# Substitutions in a minibinder against a mycobacterial PARP-type domain-containing protein

The starting design is a 68-residue minibinder that rests its first and third helices against a PARP-type domain-containing protein from Mycobacteriaceae.

Target sequence: MTSESRDPSALRAADGRSLARSGDRAPDSVGGRTARNPVPRLRFPSCERCQEPITTRKAYARTSIAAARDRARRRRRGQEQGPLIEWHFMHAACDPDVADPAAYFIGAGAARTARGLLVEVLKLTGRDWAEDTDWRRMVAAILAESRPQPGDD

Starting binder: PSAEYYRELQREMVEAAYDEIFRRPPDAGPEPDPDLDYPWSPEYRRRVAEVLRELGEEVEALAEAADA

All structures and binding changes here are computed predictions, not laboratory measurements.

Binder helix 1 runs from the target's loop around Pro40 to its Ala114 and Arg115. Helix 3 covers a hydrophobic patch formed by target Leu118, Val121, Leu122 and Leu143. Each mutant is made from the working design, the best binder so far.

## S2V

Binder Ser2, in helix 1, has no lasting target contact. Does S2V enhance predicted binding?

No, it is essentially unaltered, and the starting design stays. Val2 reaches target Arg147, but the binder shifts and its Glu12 leaves target Pro40, perhaps cancelling any gain.

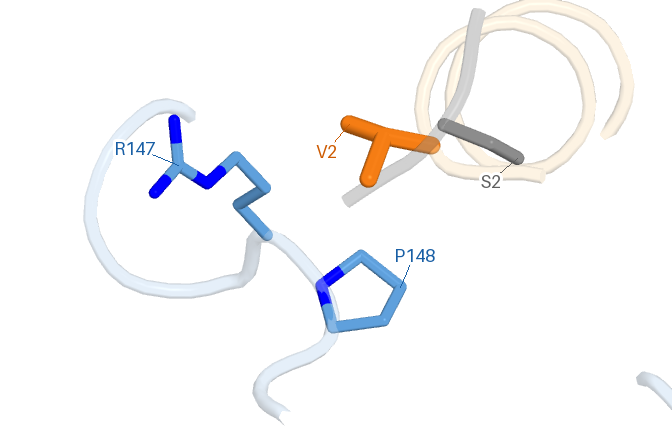
S2V beside target Arg147 and Pro148, with the old side chain gray, the new one orange and target residues blue. Here and below, any dashes link polar atoms that lie close in one sampled model; the description keeps to bonds found in a majority of the models.

## E20L

Binder Glu20, in helix 1, forms a salt bridge with target Arg115. Can E20L be regarded as beneficial for engaging the target?

Yes, it is predicted to be beneficial, and it enters the working design. In a shifted pose, Leu20 lies against target Arg115, Leu118 and Val119, and binder Arg23 no longer sits near the like-charged Arg115. Covering this nonpolar surface probably outweighs the lost salt bridge.

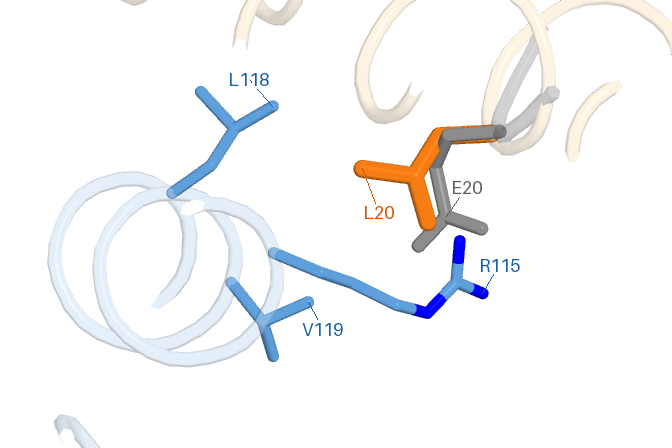
E20L with target Arg115, Leu118 and Val119.

## S2V and D35Y

Binder Ser2 has no steady partner, while Asp35 in helix 2 touches target Lys123 and pairs with Arg127. How is predicted binding affected by S2V with D35Y?

Positively, and both are carried forward. Binder Val2 and Tyr6 now meet target Arg147, and binder Tyr5 regains target Pro148. Tyr35 only grazes target Leu122 and Lys123. Better seating of helix 1 may explain the gain, but S2V alone made no difference earlier, and neither substitution can claim sole credit.

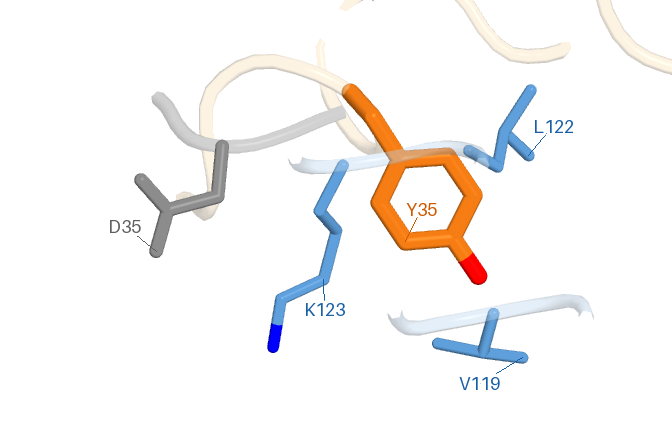
D35Y with target Val119, Leu122 and Lys123.

## Y6F and E54P

Binder Tyr6 hydrogen-bonds to the backbone of target Leu143 and Arg147, and Glu54 in helix 3 pairs with target Arg136. Does the Y6F and E54P mutant enhance binding?

No, predicted binding falls sharply, and the mutant is dropped. It has no reliable pose. Phenylalanine lacks the hydrogen-bonding hydroxyl and proline disrupts helices, so either could be responsible.

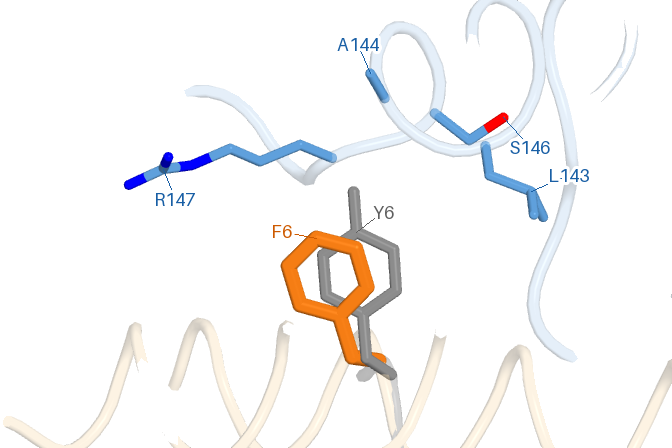
Y6F with target Leu143, Ala144, Ser146 and Arg147.

## Y5H, L9V, V51A and V59E

Binder Tyr5 and Leu9 both contact target Pro40. In helix 3, Val51 covers target Leu118, Val121 and Leu122, and Val59 meets target Leu143. Can Y5H, L9V, V51A and V59E together be considered beneficial?

No, the set is predicted to be highly detrimental and is discarded. No trustworthy placement emerges. Shrinking three interface side chains while putting a charge beside a leucine plausibly weakens both helices' grip.

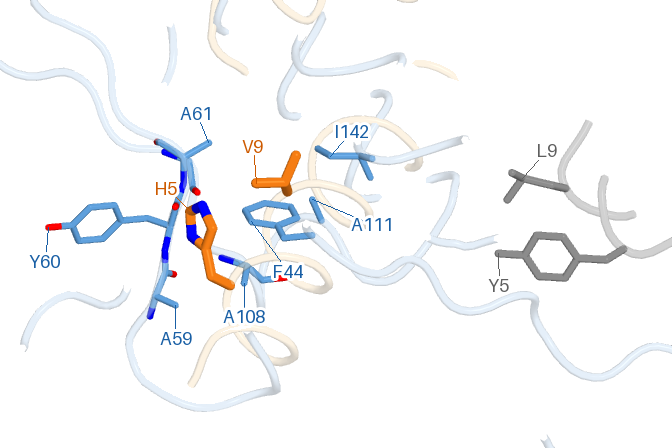
Y5H and L9V with target residues including Phe44, Tyr60, Ile106 and Ile142.

## Y5F, E8R, L9V and E54L

Binder Tyr5 touches target Pro40, Ser146 and Pro148 and hydrogen-bonds to the Arg41 backbone. Binder Glu8 and Leu9 share target Pro40, with Leu9 also reaching target Leu42 and Ala114, while binder Glu54 pairs with target Arg136. How do Y5F, E8R, L9V and E54L affect predicted binding?

Positively, and all four join the working design. Phe5 keeps the ring's contacts without the hydrogen bond, Arg8 bonds to the backbone of target Asn37, and Val9 retains only Pro40. Leu54 leans on target Trp135, while binder Glu57 and Glu58 take over Arg136. Adding nonpolar contact while keeping that arginine paired may help, though no substitution is isolated.

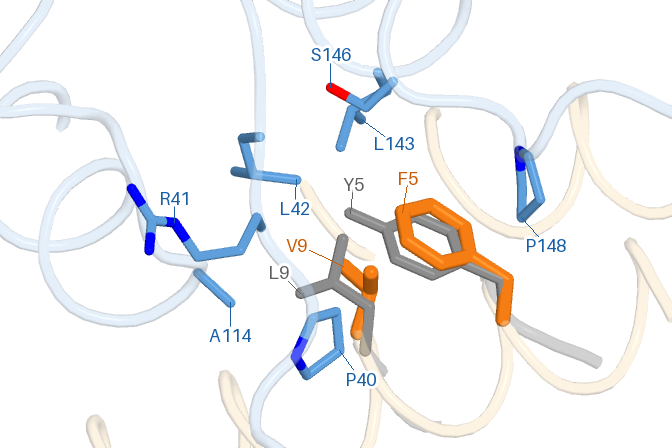
Y5F and L9V with target residues including Pro40, Arg41, Leu42, Ser146 and Pro148.

## F5T

Binder Phe5 sits among target Pro40, Ser146 and Pro148. Does F5T enhance binding?

No, it greatly reduces predicted binding, so Phe5 stays. Thr5 still touches both prolines, but loses Ser146, and the binder shifts. Aromatic rings stack well against proline, and a small polar side chain probably cannot fill the same space.

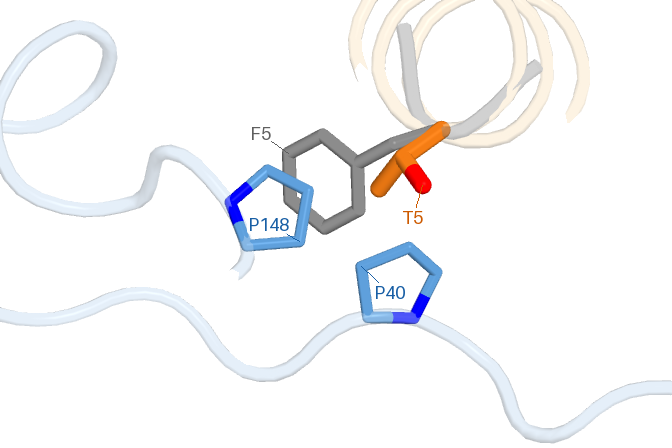
F5T with target Pro40 and Pro148.

## D27E

Binder Asp27 lies in a loop without steady target contact. Can D27E be regarded as beneficial?

No, it is predicted to be inconsequential and is not kept. Glu27 also finds no partner, which probably explains why, although binder Tyr35 picks up target Gly126.

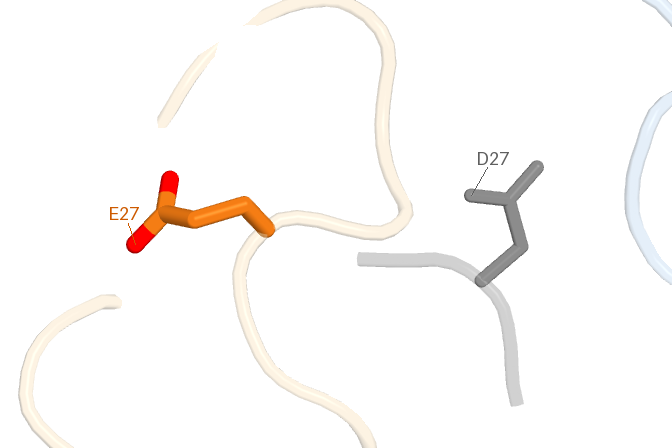
D27E, with no target residue close enough to draw.

## G29E and D67E

Neither binder Gly29, in a loop, nor Asp67, at the end of helix 3, engages the target. How is predicted binding affected by G29E with D67E?

It isn't, really, and the working design stands. Both glutamates stay clear of the target, presumably facing solvent.

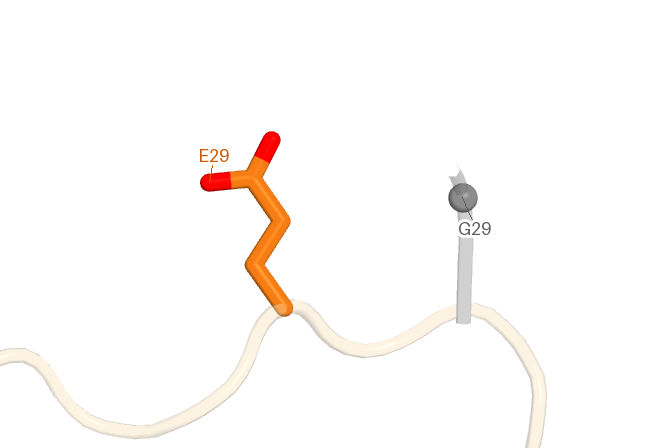
G29E, with no target residue in range.

## G29E

Binder Gly29 has no target partner. Does G29E on its own enhance binding?

No, predicted binding is about the same, and glycine remains. Glu29 again makes no lasting contact, suggesting that the previous pair hid no opposing effects.

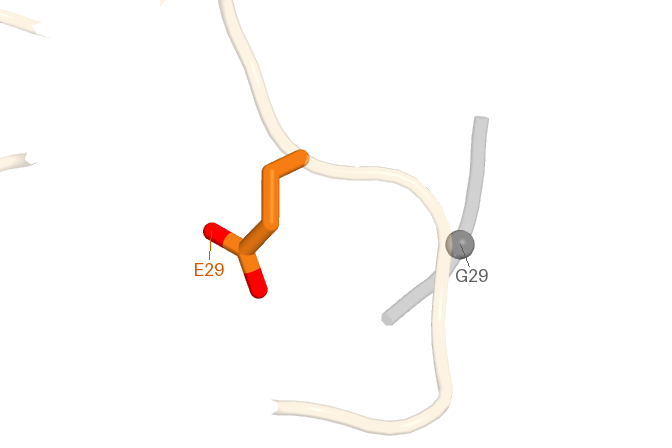
G29E, with no target residue near enough to show.

## P30V

Binder Pro30, next along the loop, is also off the interface. Is P30V beneficial for engaging the target?

No, its computed effect is negligible, and it is left behind. Val30 reaches nothing on the target, and proline's rigidity seems unnecessary here.

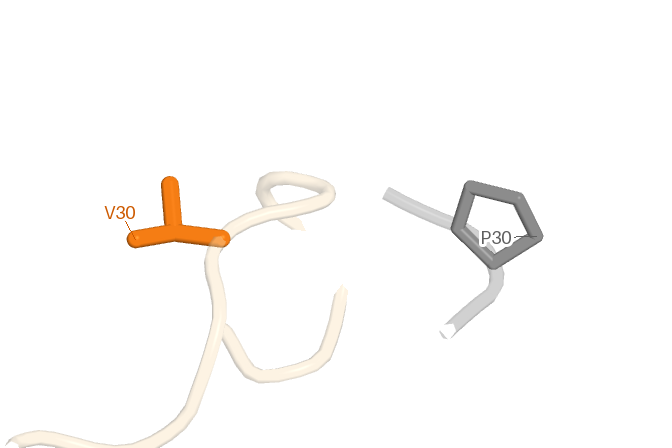
P30V, with no target residue nearby.

## F5M, E57T, E58Q and A66W

Binder Phe5 rests on target Pro40, Ser146 and Pro148. In helix 3, Glu57 and Glu58 form salt bridges with target Arg136, and Ala66 just brushes target Arg147. How is predicted binding affected by F5M, E57T, E58Q and A66W?

Very negatively, and none is kept. Met5 gains Arg147 but leaves Pro40. Thr57 has no partner, Gln58 bonds to the Arg136 backbone and touches target Val139, and Trp66 lies against Arg147. Losing the ring on Pro40, the salt bridges, or both probably outweighs these new contacts.

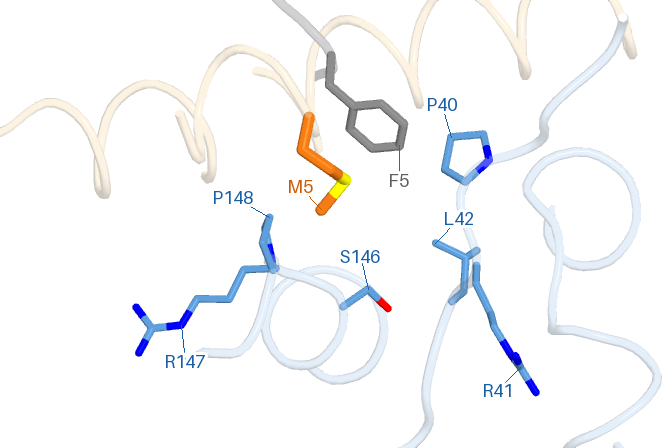
F5M with target Pro40, Arg41, Leu42, Ser146, Arg147 and Pro148.

## L36T

Binder Leu36, in helix 2, makes no consistent target contact. Does L36T enhance binding?

No, predicted binding is essentially unaltered, so Leu36 stays. Thr36 is equally uninvolved, which is probably why its added polarity matters little.

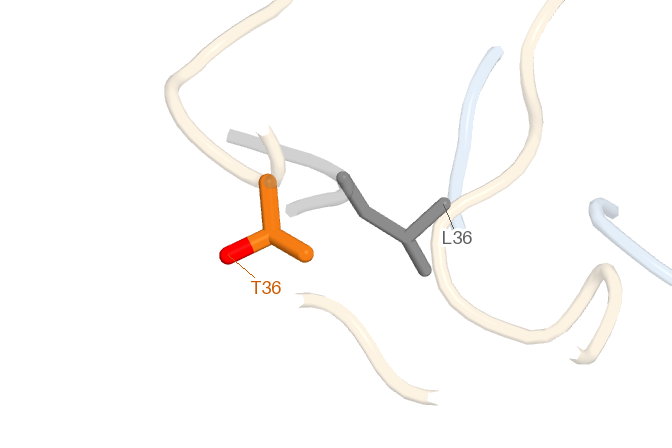
L36T, with no target residue close enough to appear.

## Y38A

Binder Tyr38, also in helix 2, has no regular partner on the target. Can Y38A be regarded as beneficial?

No, modelled binding is much as before, and the substitution is not retained. Ala38 makes no steady contact, though binder Tyr35 gains target Gly126. Unlike the ring at position 5, this one appears dispensable.

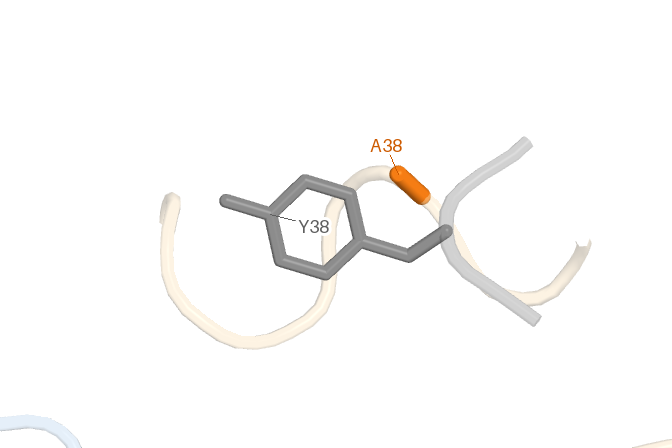
Y38A, with no target residue within drawing distance.

## Q10K and D27E

Binder Gln10, in helix 1, and Asp27, in the loop, both lack a lasting target partner. How do Q10K and D27E affect predicted binding?

Hardly at all, and neither is adopted. Lys10 and Glu27 stay off the interface, which likely explains the tolerance. Binder Glu12 lets go of target Val39 at no apparent cost.

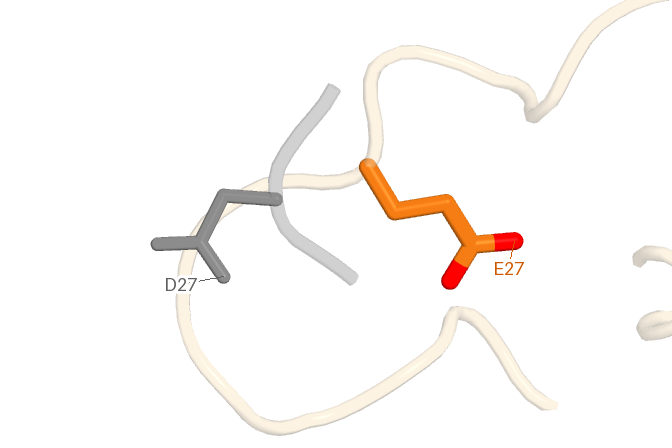
D27E, with no target residue near enough to include.

## R23K and L54V

Binder Arg23 sits in a loop, free of the target, while Leu54 in helix 3 leans on target Trp135. Does the R23K and L54V mutant enhance binding?

No, computed binding is about the same, and the working design is unchanged. Lys23 remains unpartnered, and Val54 touches target Trp135 and Arg136. A smaller nonpolar side chain seems to serve about as well as leucine here.

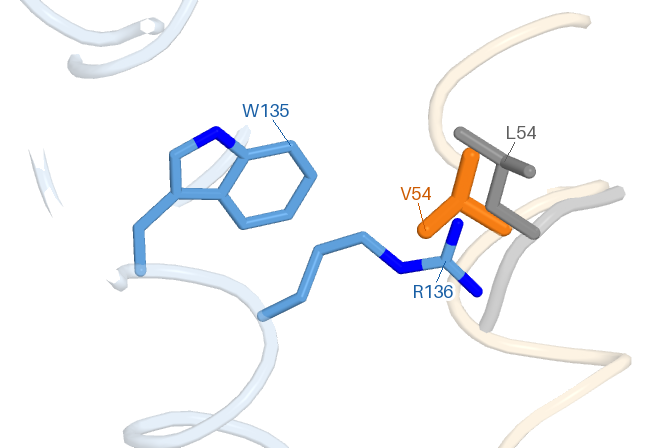
L54V with target Trp135 and Arg136.

## F5M, R24Y, R47H and L54H

Binder Phe5 contacts target Pro40, Ser146 and Pro148, and the binder's loop residue Arg24 has no partner. In helix 3, Arg47 lies against target Leu122 and bonds to its backbone, while Leu54 meets target Trp135. Can F5M, R24Y, R47H and L54H together be considered beneficial?

No, they are predicted to be severely detrimental and are rejected. The pose is too uncertain to assign new contacts. Methionine lacks the ring, and histidine is shorter than arginine and more polar than leucine, so several footholds may weaken at once.

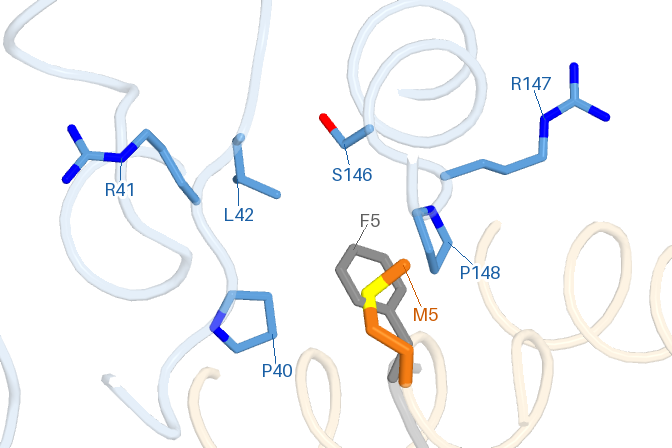
F5M with target residues including Pro40, Leu42, Ser146 and Pro148.

## What this target wants from a binder

The best design carries S2V, Y5F, E8R, L9V, E20L, D35Y and E54L. It has a confidently modelled interface and is predicted to bind far better than the starting design.

Final binder: PVAEFYRRVQREMVEAAYDLIFRRPPDAGPEPDPYLDYPWSPEYRRRVAEVLRLLGEEVEALAEAADA

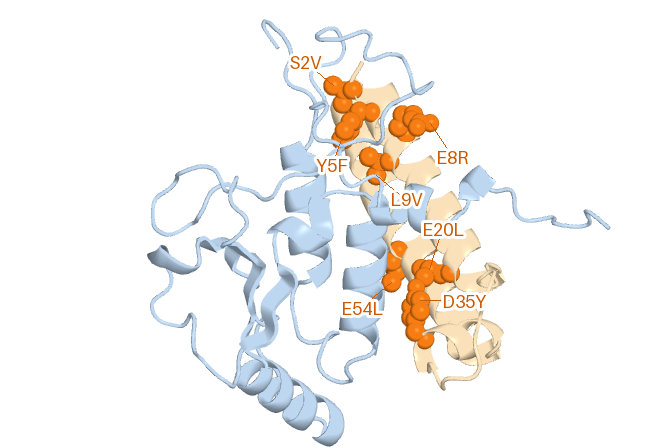
The final complex, with the target pale blue, the binder pale orange and side chains that differ from the start as orange spheres.

On binder helix 1, the predictions favor phenylalanine or tyrosine at position 5, between target Pro40 and Pro148, and leucine over glutamate at position 20, beside target Leu118. Single substitutions support the importance of both positions. The best design also has Val2 against target Arg147, and hydrogen bonds from Tyr6 and Arg8 to the target backbone.

On helix 3, they favor nonpolar side chains at positions 48, 51, 55, 59 and 62, covering target Leu118, Val121, Leu122 and Leu143, with Arg47 bonded to the Leu122 backbone. Leucine or valine at 54 suits target Trp135, and glutamates at 57 and 58 pair with target Arg136. These preferences are less certain, since they rest on modelled contacts and combined substitutions.

The predictions argue against a small polar residue at binder position 5. With less certainty about the individual cause, they also disfavor methionine or histidine there, proline within helix 3, smaller or charged residues over the hydrophobic patch, and leaving target Arg136 without an acidic partner. Substitutions confined to positions away from the interface bring no predicted gain.